# Editing a nanobody against an antibiotic biosynthesis monooxygenase

The target was an antibiotic biosynthesis monooxygenase from Actinomycetes: MFTFINRFTVSGDPVEFEQVLARLHGFMKAQPGYGSHQLYRSKKDPQIYVEIAHWDDPDAHRTAVSSPGFAERIGELRQLTTADPAPFAAVELAEVPA

The starting nanobody, numbered sequentially along its chain, was: QVQLQESGGGLVQAGGSLRLSCAASGTISGFFQIGWYRQAPGKEREFVAAIIIGYYEFYADSVKGRFTISRDNAKNTVYLQMNSLKPEDTAVYYCAVDLGAGPRSREYRYWGQGTQVTVSS

Predicted structure:
């Protein structure tokens, strides 16, 4: 499983951002190896969103973001937000004896 | 607007190495595609290497195994490590940033002024 996390700092209208992002996610859901996504909005700063996405493997994600369909859709999103995307690995914290 | 400044070019003998740098002003993190193109005299500008979404690397067939692209997000800088240089690598090397197209698109929106690389035999 490949985890990809993106922190958005929205500079445009958040309603429009959510609509544009939903269209991009509609494209991504149809791509081979797509798993899931969750989107969170900060309660402290409503211009901040965090997206967590899961894919079968990094090659599936690489193929999706390299596609013409992604390229056609990412420009509109970028006009509304900056983003800080990166892959992440799960971390299991050590258990402390009772 | 993104402003780009290349550095690290120069004269080198065949088989040698150079490292190019591209320093960006403004915000280049996130979904930026950033990469390198080159243009030899009398030829069209051609793709060399790119990073998309700050993570995936792509290379032209002519440079695979010899060139390595890398990124330092803290410094807003992209590097091109060029090893085993050949006379046919002689060109002006340009850094380019694309704000709205993927790595298979050639719609780069911002270009640096270029840095000369000359490989002598």
């Amino acid at each position: 499983m490949f985890t990809f996390i993106n922190r958005f700092t929205v500079s445009g209208d958040p309603v429009e951002f959510e609509q544009v992002l939903a269209r991009l996610h509609g494209f991504m859901k149809a791509q081979p190896g797509y798993g899931s996504h969750q989107l969170y909005r900060s309660k402290k700063d409503p211009q901040i969103y965090v997206e967590i996405a899961h894919w079968d493997d990094p090659d599936a994600h690489r193929t999706a973001v390299s596609s013409p369909g992604f390229a056609e859709r990412i420009g509109e999103l970028r006009q509304l937000t900056t983003a800080d995307p990166a892959p992440f690995a799960a971390v299991e914290l050590a258990e402390v004896p009772a | 607007q993104v402003q780009l400044q290349e550095s690290g070019g120069g004269l080198v003998q065949a088989g040698g190495s150079l490292r190019l740098s591209c320093a960006a002003s403004g915000t280049i993190s996130g979904f930026f595609q950033i990469g390198w193109y080159r243009q030899a005299p009398g030829k069209e500008r051609e793709f060399v290497a790119a990073i998309i979404i700050g993570y995936y690397e792509f290379y032209a067939d002519s440079v695979k195994g010899r060139f390595t692209i890398s990124r330092d997000n803290a410094k807003n800088t992209v590097y091109l490590q060029m090893n085993s240089l050949k006379p046919e690598d002689t060109a002006v090397y340009y850094c380019a940033v694309d704000l709205g197209a993927g790595p298979r698109s050639r719609e780069y929106r911002y270009w640096g002024q270029g840095t000369q690389v000359t490989v002598s035999s």

Every structure and outcome here was predicted by a model, so take them as plausible but unconfirmed by experiment.

## 1. F58N, A101G, G102K and R104S

The first candidate combined F58N in CDR2 with A101G, G102K and R104S in CDR3, and the predicted effect was positive. Where F58 had rested against target R62, the smaller, polar N58 hydrogen-bonded to target R62 and S66. Binder residues 101 and 102 had only grazed target A71. Now G101 shared a backbone hydrogen bond with it, and K102 lay against the target's oppositely charged E72. Position 104 had no lasting contact either way. No single edit could claim the credit, and all four entered the parent sequence, the running best.

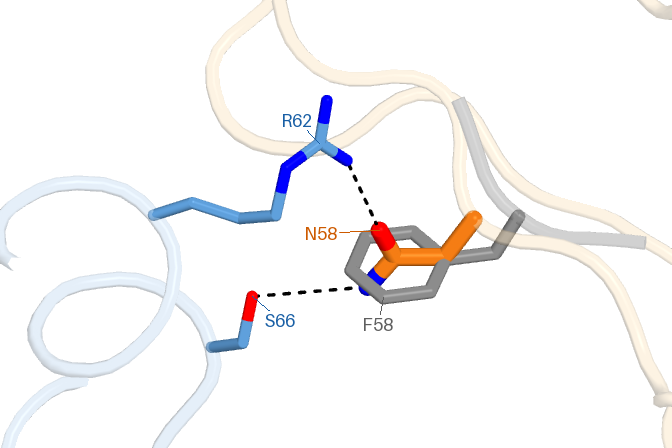
F58N, with the old side chain in gray, the new one in orange, and target R62 and S66 in blue. Only one of the repeated predictions is pictured each time, with dashes for its possible hydrogen bonds; the description keeps to bonds found in a majority of the models.

## 2. Y56N

Y56N, in CDR2, was predicted to diminish binding sharply. Consider what the tyrosine had been doing: hydrogen-bonding to target H61 while lying against H61, R62 and V65 of that helix. With asparagine, the nanobody could not be placed reliably. A short amide probably lacked the ring's reach and surface.

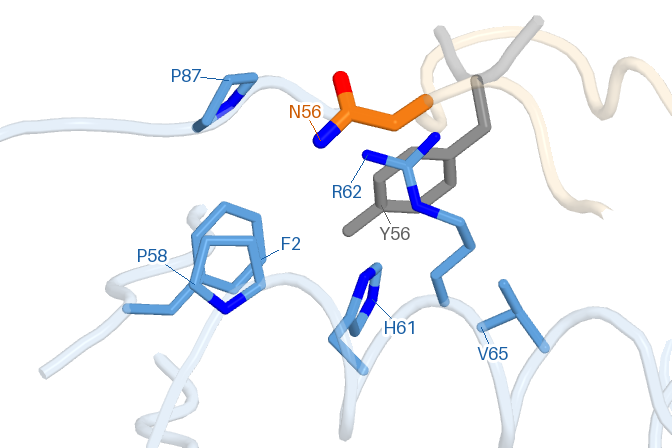
Y56N beside target H61, R62 and V65.

## 3. I53L

With I53L, also in CDR2, the predicted effect was neutral. Leucine covered the same hydrophobic patch as isoleucine, target F4, V65 and F70. Nearby, binder Y56 gained a hydrogen bond to the backbone of target P58, while binder I52 lost touch with target V65. The parent sequence kept I53.

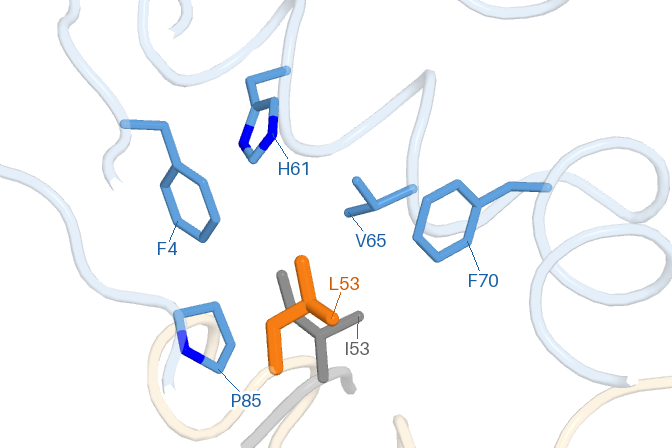
I53L with target F4, V65 and F70.

## 4. F32G, L99I, G100R and K102E

This candidate, carrying F32G in CDR1 and L99I, G100R and K102E in CDR3, was far inferior by the score. No dependable arrangement emerged, so the old contacts were the only clues. F32G removed a ring from target F70, A71 and I74, and K102E put an acid where lysine had met target E72. Binder L99 had held target R78, and G100 had sat close to the same helix. Any of these edits might have hurt.

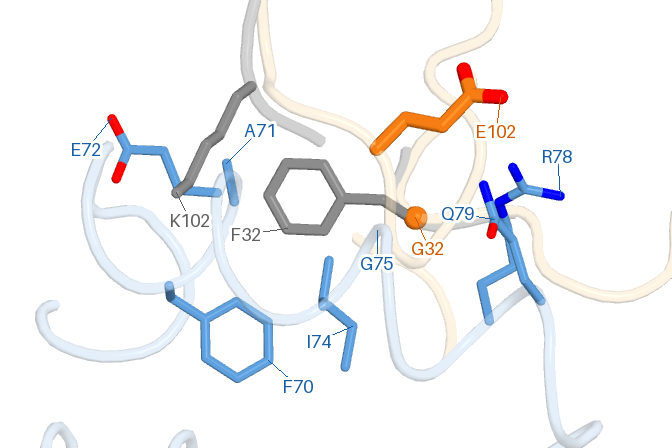
F32G and K102E laid onto the earlier pose, near target F70, A71, E72 and I74.

## 5. Y56A

The Y56A candidate was expected to be a weaker binder. Its placement was uncertain, but a methyl group could hardly replace tyrosine's hydrogen bond to target H61 or its broad contact with that helix. The contacts did not explain why alanine cost less than asparagine.

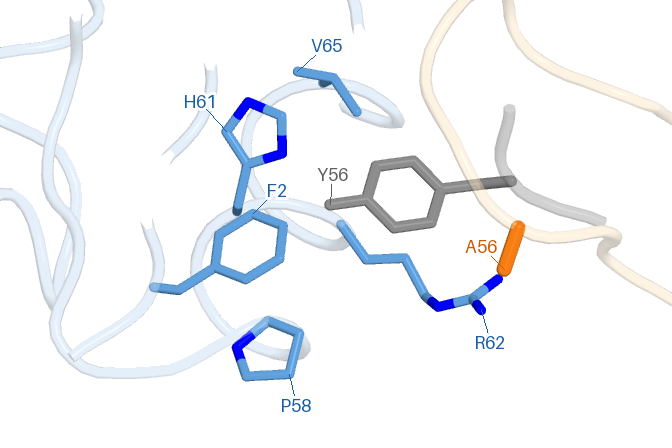
Y56A superimposed on the earlier pose, with target H61, R62 and V65.

## 6. I53P

For I53P, the predicted effect was strongly negative. Isoleucine had nestled against target F4, V65 and F70, whereas the proline candidate found no convincing position. Proline offers less reach and restricts the backbone, so it may have both uncovered the patch and distorted CDR2.

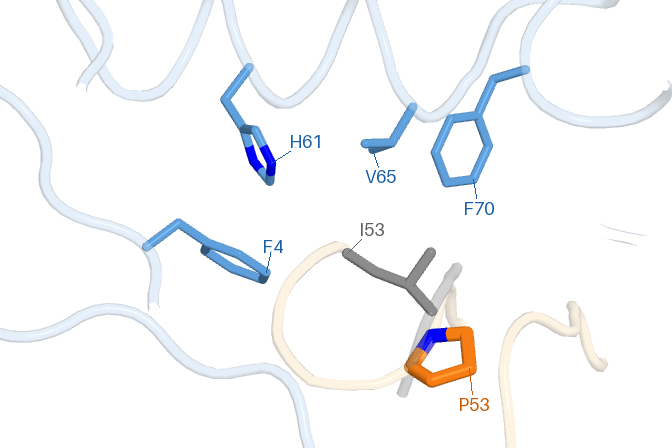
I53P laid onto the earlier pose, beside target F4, V65 and F70.

## 7. F32Y

F32Y was predicted to boost binding. Notice how little changed in CDR1: the ring still sat against target F70, A71 and I74, but the residue now also hydrogen-bonded to the backbone of target V65. The added hydroxyl apparently supplied a polar anchor without sacrificing any packing. Y32 joined the parent sequence.

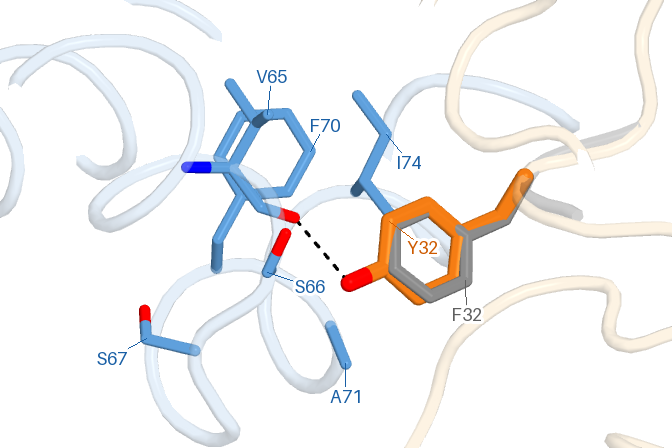
F32Y among target V65, F70, A71 and I74.

## 8. I53V

By the score, I53V was far inferior to the parent sequence. Just one carbon smaller, valine lost steady contact with target F4, V65 and F70, and the nanobody shifted. Binder G30 and F31 gained backbone hydrogen bonds to target R78, and binder Q33 bonded to target S66. But binder Y32 lost its bond to target V65, and binder Y55 and Y56 stopped packing against target P87 and R62, respectively. The new bonds evidently did not compensate.

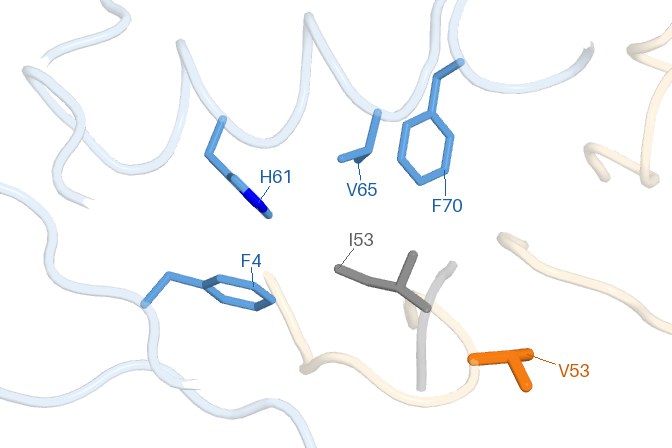
I53V with target F4, H61, V65 and F70.

## 9. Y55I

Y55I, in CDR2, was expected to give a stronger binder. Tyrosine had leaned on target P87 alone, while isoleucine engaged F4, P85, A86 and P87 on the target's strands. A compact, branched hydrocarbon seemed to fit this nonpolar surface better, even though binder I53 gave up its contact with target F4. The edit was carried forward.

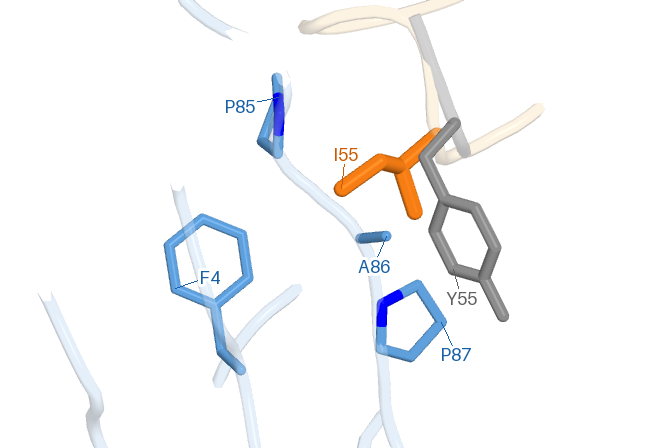
Y55I against target F4, P85, A86 and P87.

## 10. S29G, G30N, G100N and G101E

Together, S29G and G30N in CDR1 and G100N and G101E in CDR3 were predicted to diminish binding greatly. Position 29 kept its backbone bond to target R78, and position 30 still only brushed the surface. Binder N100 settled against target I74 and G75, but E101 lacked glycine's backbone bond to target A71. CDR3 may have needed glycine's flexibility there, although no candidate isolated that.

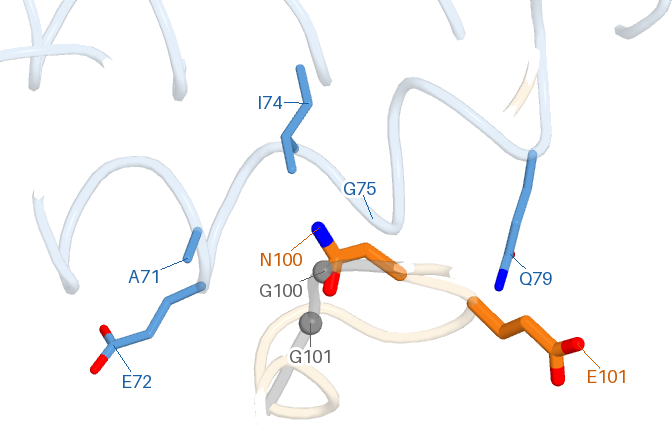
G100N and G101E along target A71, I74, G75 and Q79.

## 11. G30Q and Q33R

The candidate with G30Q and Q33R, both in CDR1, was superior by the score. Glycine had merely skimmed target R78. Q30 bonded to it through the backbone, lay against target T82 and hydrogen-bonded to the backbone of target A83, while binder S29 lost its own bond to R78. R33 just reached target S66, where Q33 had made no steady contact. Q30 made more of the new contacts, but the edits were never separated, and both were kept.

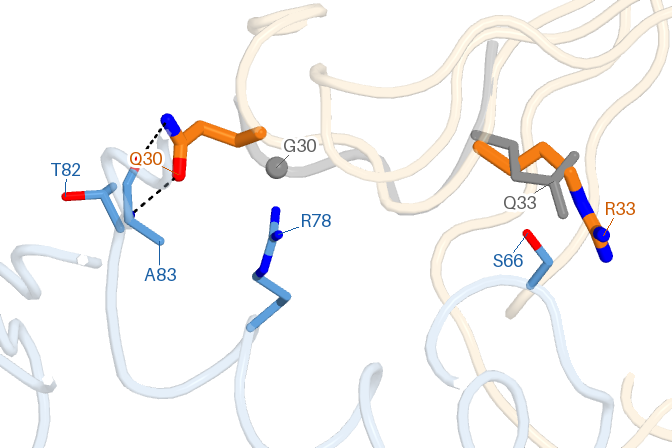
G30Q and Q33R with target S66, R78, T82 and A83.

## 12. Y32W, Y56F, E57Y and Y108N

Y32W, Y56F, E57Y and Y108N spanned all three CDRs, and their predicted effect was heavily negative. The nanobody adopted a different pose. W32 moved to a target patch including F2, F4, H61 and P85, and F56 left the helix for target A83 and P85. Y57 lost the backbone bond to target R62, and N108 a faint contact with target Q79. So an extensive new contact, like tryptophan's, did not guarantee a better design.

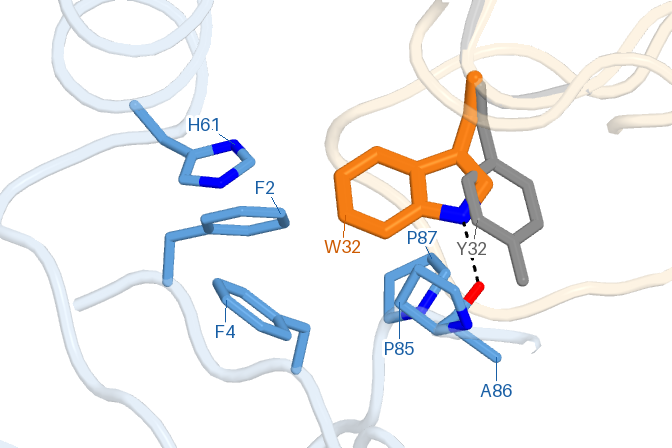
Y32W near target F2, F4, H61 and P85, with the old binder laid onto the new pose.

## 13. I52Y, I53F, N58Y and L99T

With I52Y, I53F and N58Y in CDR2 and L99T in CDR3, the nanobody was expected to be a much weaker binder. It could not be positioned with confidence. Both isoleucines had touched target V65, and N58 had bonded to target R62 and S66, so three added rings may have overcrowded CDR2. Binder L99 had by then only grazed target I74 and G75.

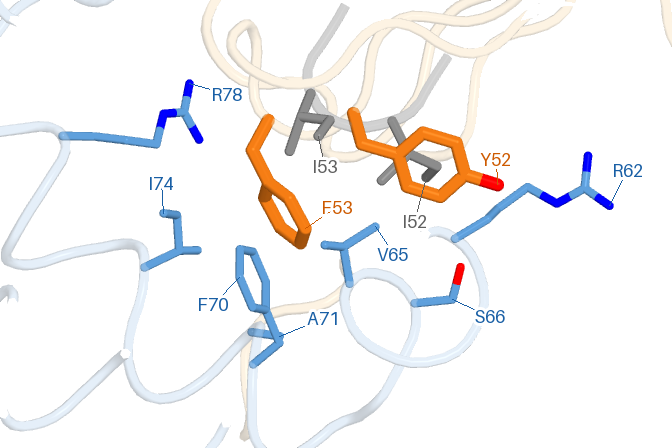
I53F and I52Y near target R62, V65, S66 and F70.

## 14. Y32N

Y32N came out inferior by the score. Asparagine retained contact with target I74 but lost target F70 and A71, along with the bond to the backbone of target V65. Binder R33 gained a bond to the backbone of target S66, apparently too little to offset the missing tyrosine.

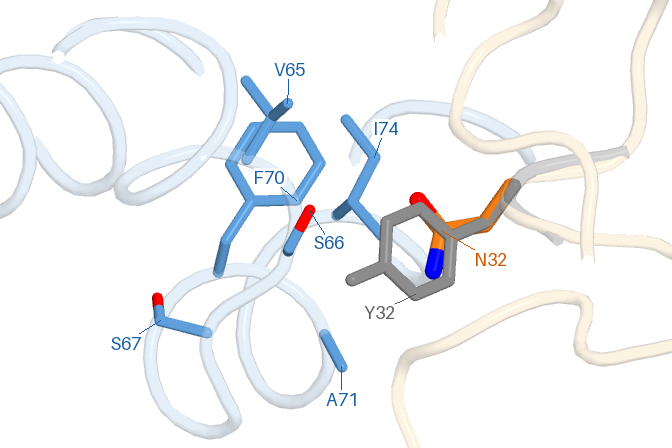
Y32N beside target V65, F70, A71 and I74.

## 15. Y56N

Y56N returned on the updated parent sequence and was again predicted to diminish binding severely. Without the tyrosine against target H61, R62 and V65, no trustworthy pose emerged. The intervening gains seemingly could not replace this anchor.

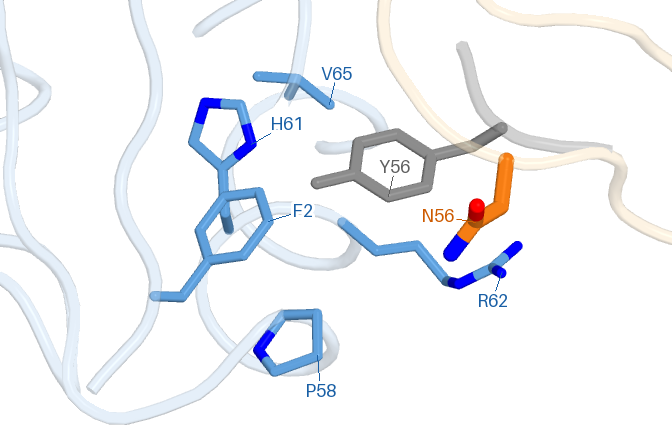
Y56N overlaid on the earlier pose, with target H61, R62 and V65.

## 16. I53V and G100N

Pairing I53V with G100N had a large negative predicted effect. This time valine stayed against target V65 and F70, but binder I55 lost target A86 and P87. N100 pressed on target G75, which glycine had only brushed. Since I53V alone had been so costly earlier, it was the likelier culprit, though G100N may have contributed.

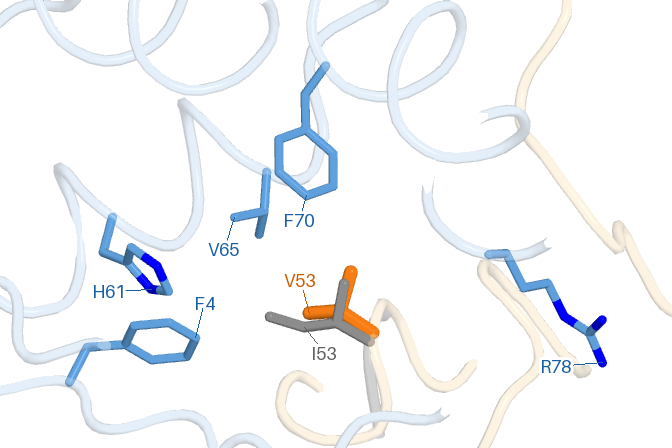
I53V among target F4, V65, F70 and R78.

## What this target wants from a binder

The best design was candidate 11, far superior to the start by the score and with a confidently predicted interface. It carried G30Q, F32Y, Q33R, Y55I, F58N, A101G, G102K and R104S: QVQLQESGGGLVQAGGSLRLSCAASGTISQFYRIGWYRQAPGKEREFVAAIIIGIYENYADSVKGRFTISRDNAKNTVYLQMNSLKPEDTAVYYCAVDLGGKPSSREYRYWGQGTQVTVSS

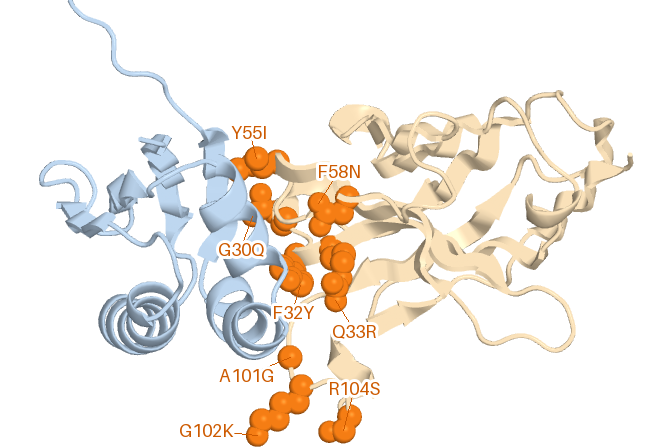
The final complex, with the target pale blue, the binder pale orange and side chains that differ from the start as orange spheres.

So what should you take away? The predictions favored two binder tyrosines that combined packing with a hydrogen bond: Y56 at target H61, R62 and V65, and Y32 at target V65, F70, A71 and I74. They favored isoleucine or leucine at binder position 53, over target V65 and F70, and isoleucine at 55, over target F4 and P85 to P87. Around that core, binder Q30, N58 and the backbones of E57 and G101 supplied hydrogen bonds, though none was tested alone.

They disfavored small replacements for either tyrosine, and valine or proline at 53. Less certainly, since those edits came in groups, they also disfavored extra aromatic rings in CDR2 and larger residues in place of the binder's G100 and G101.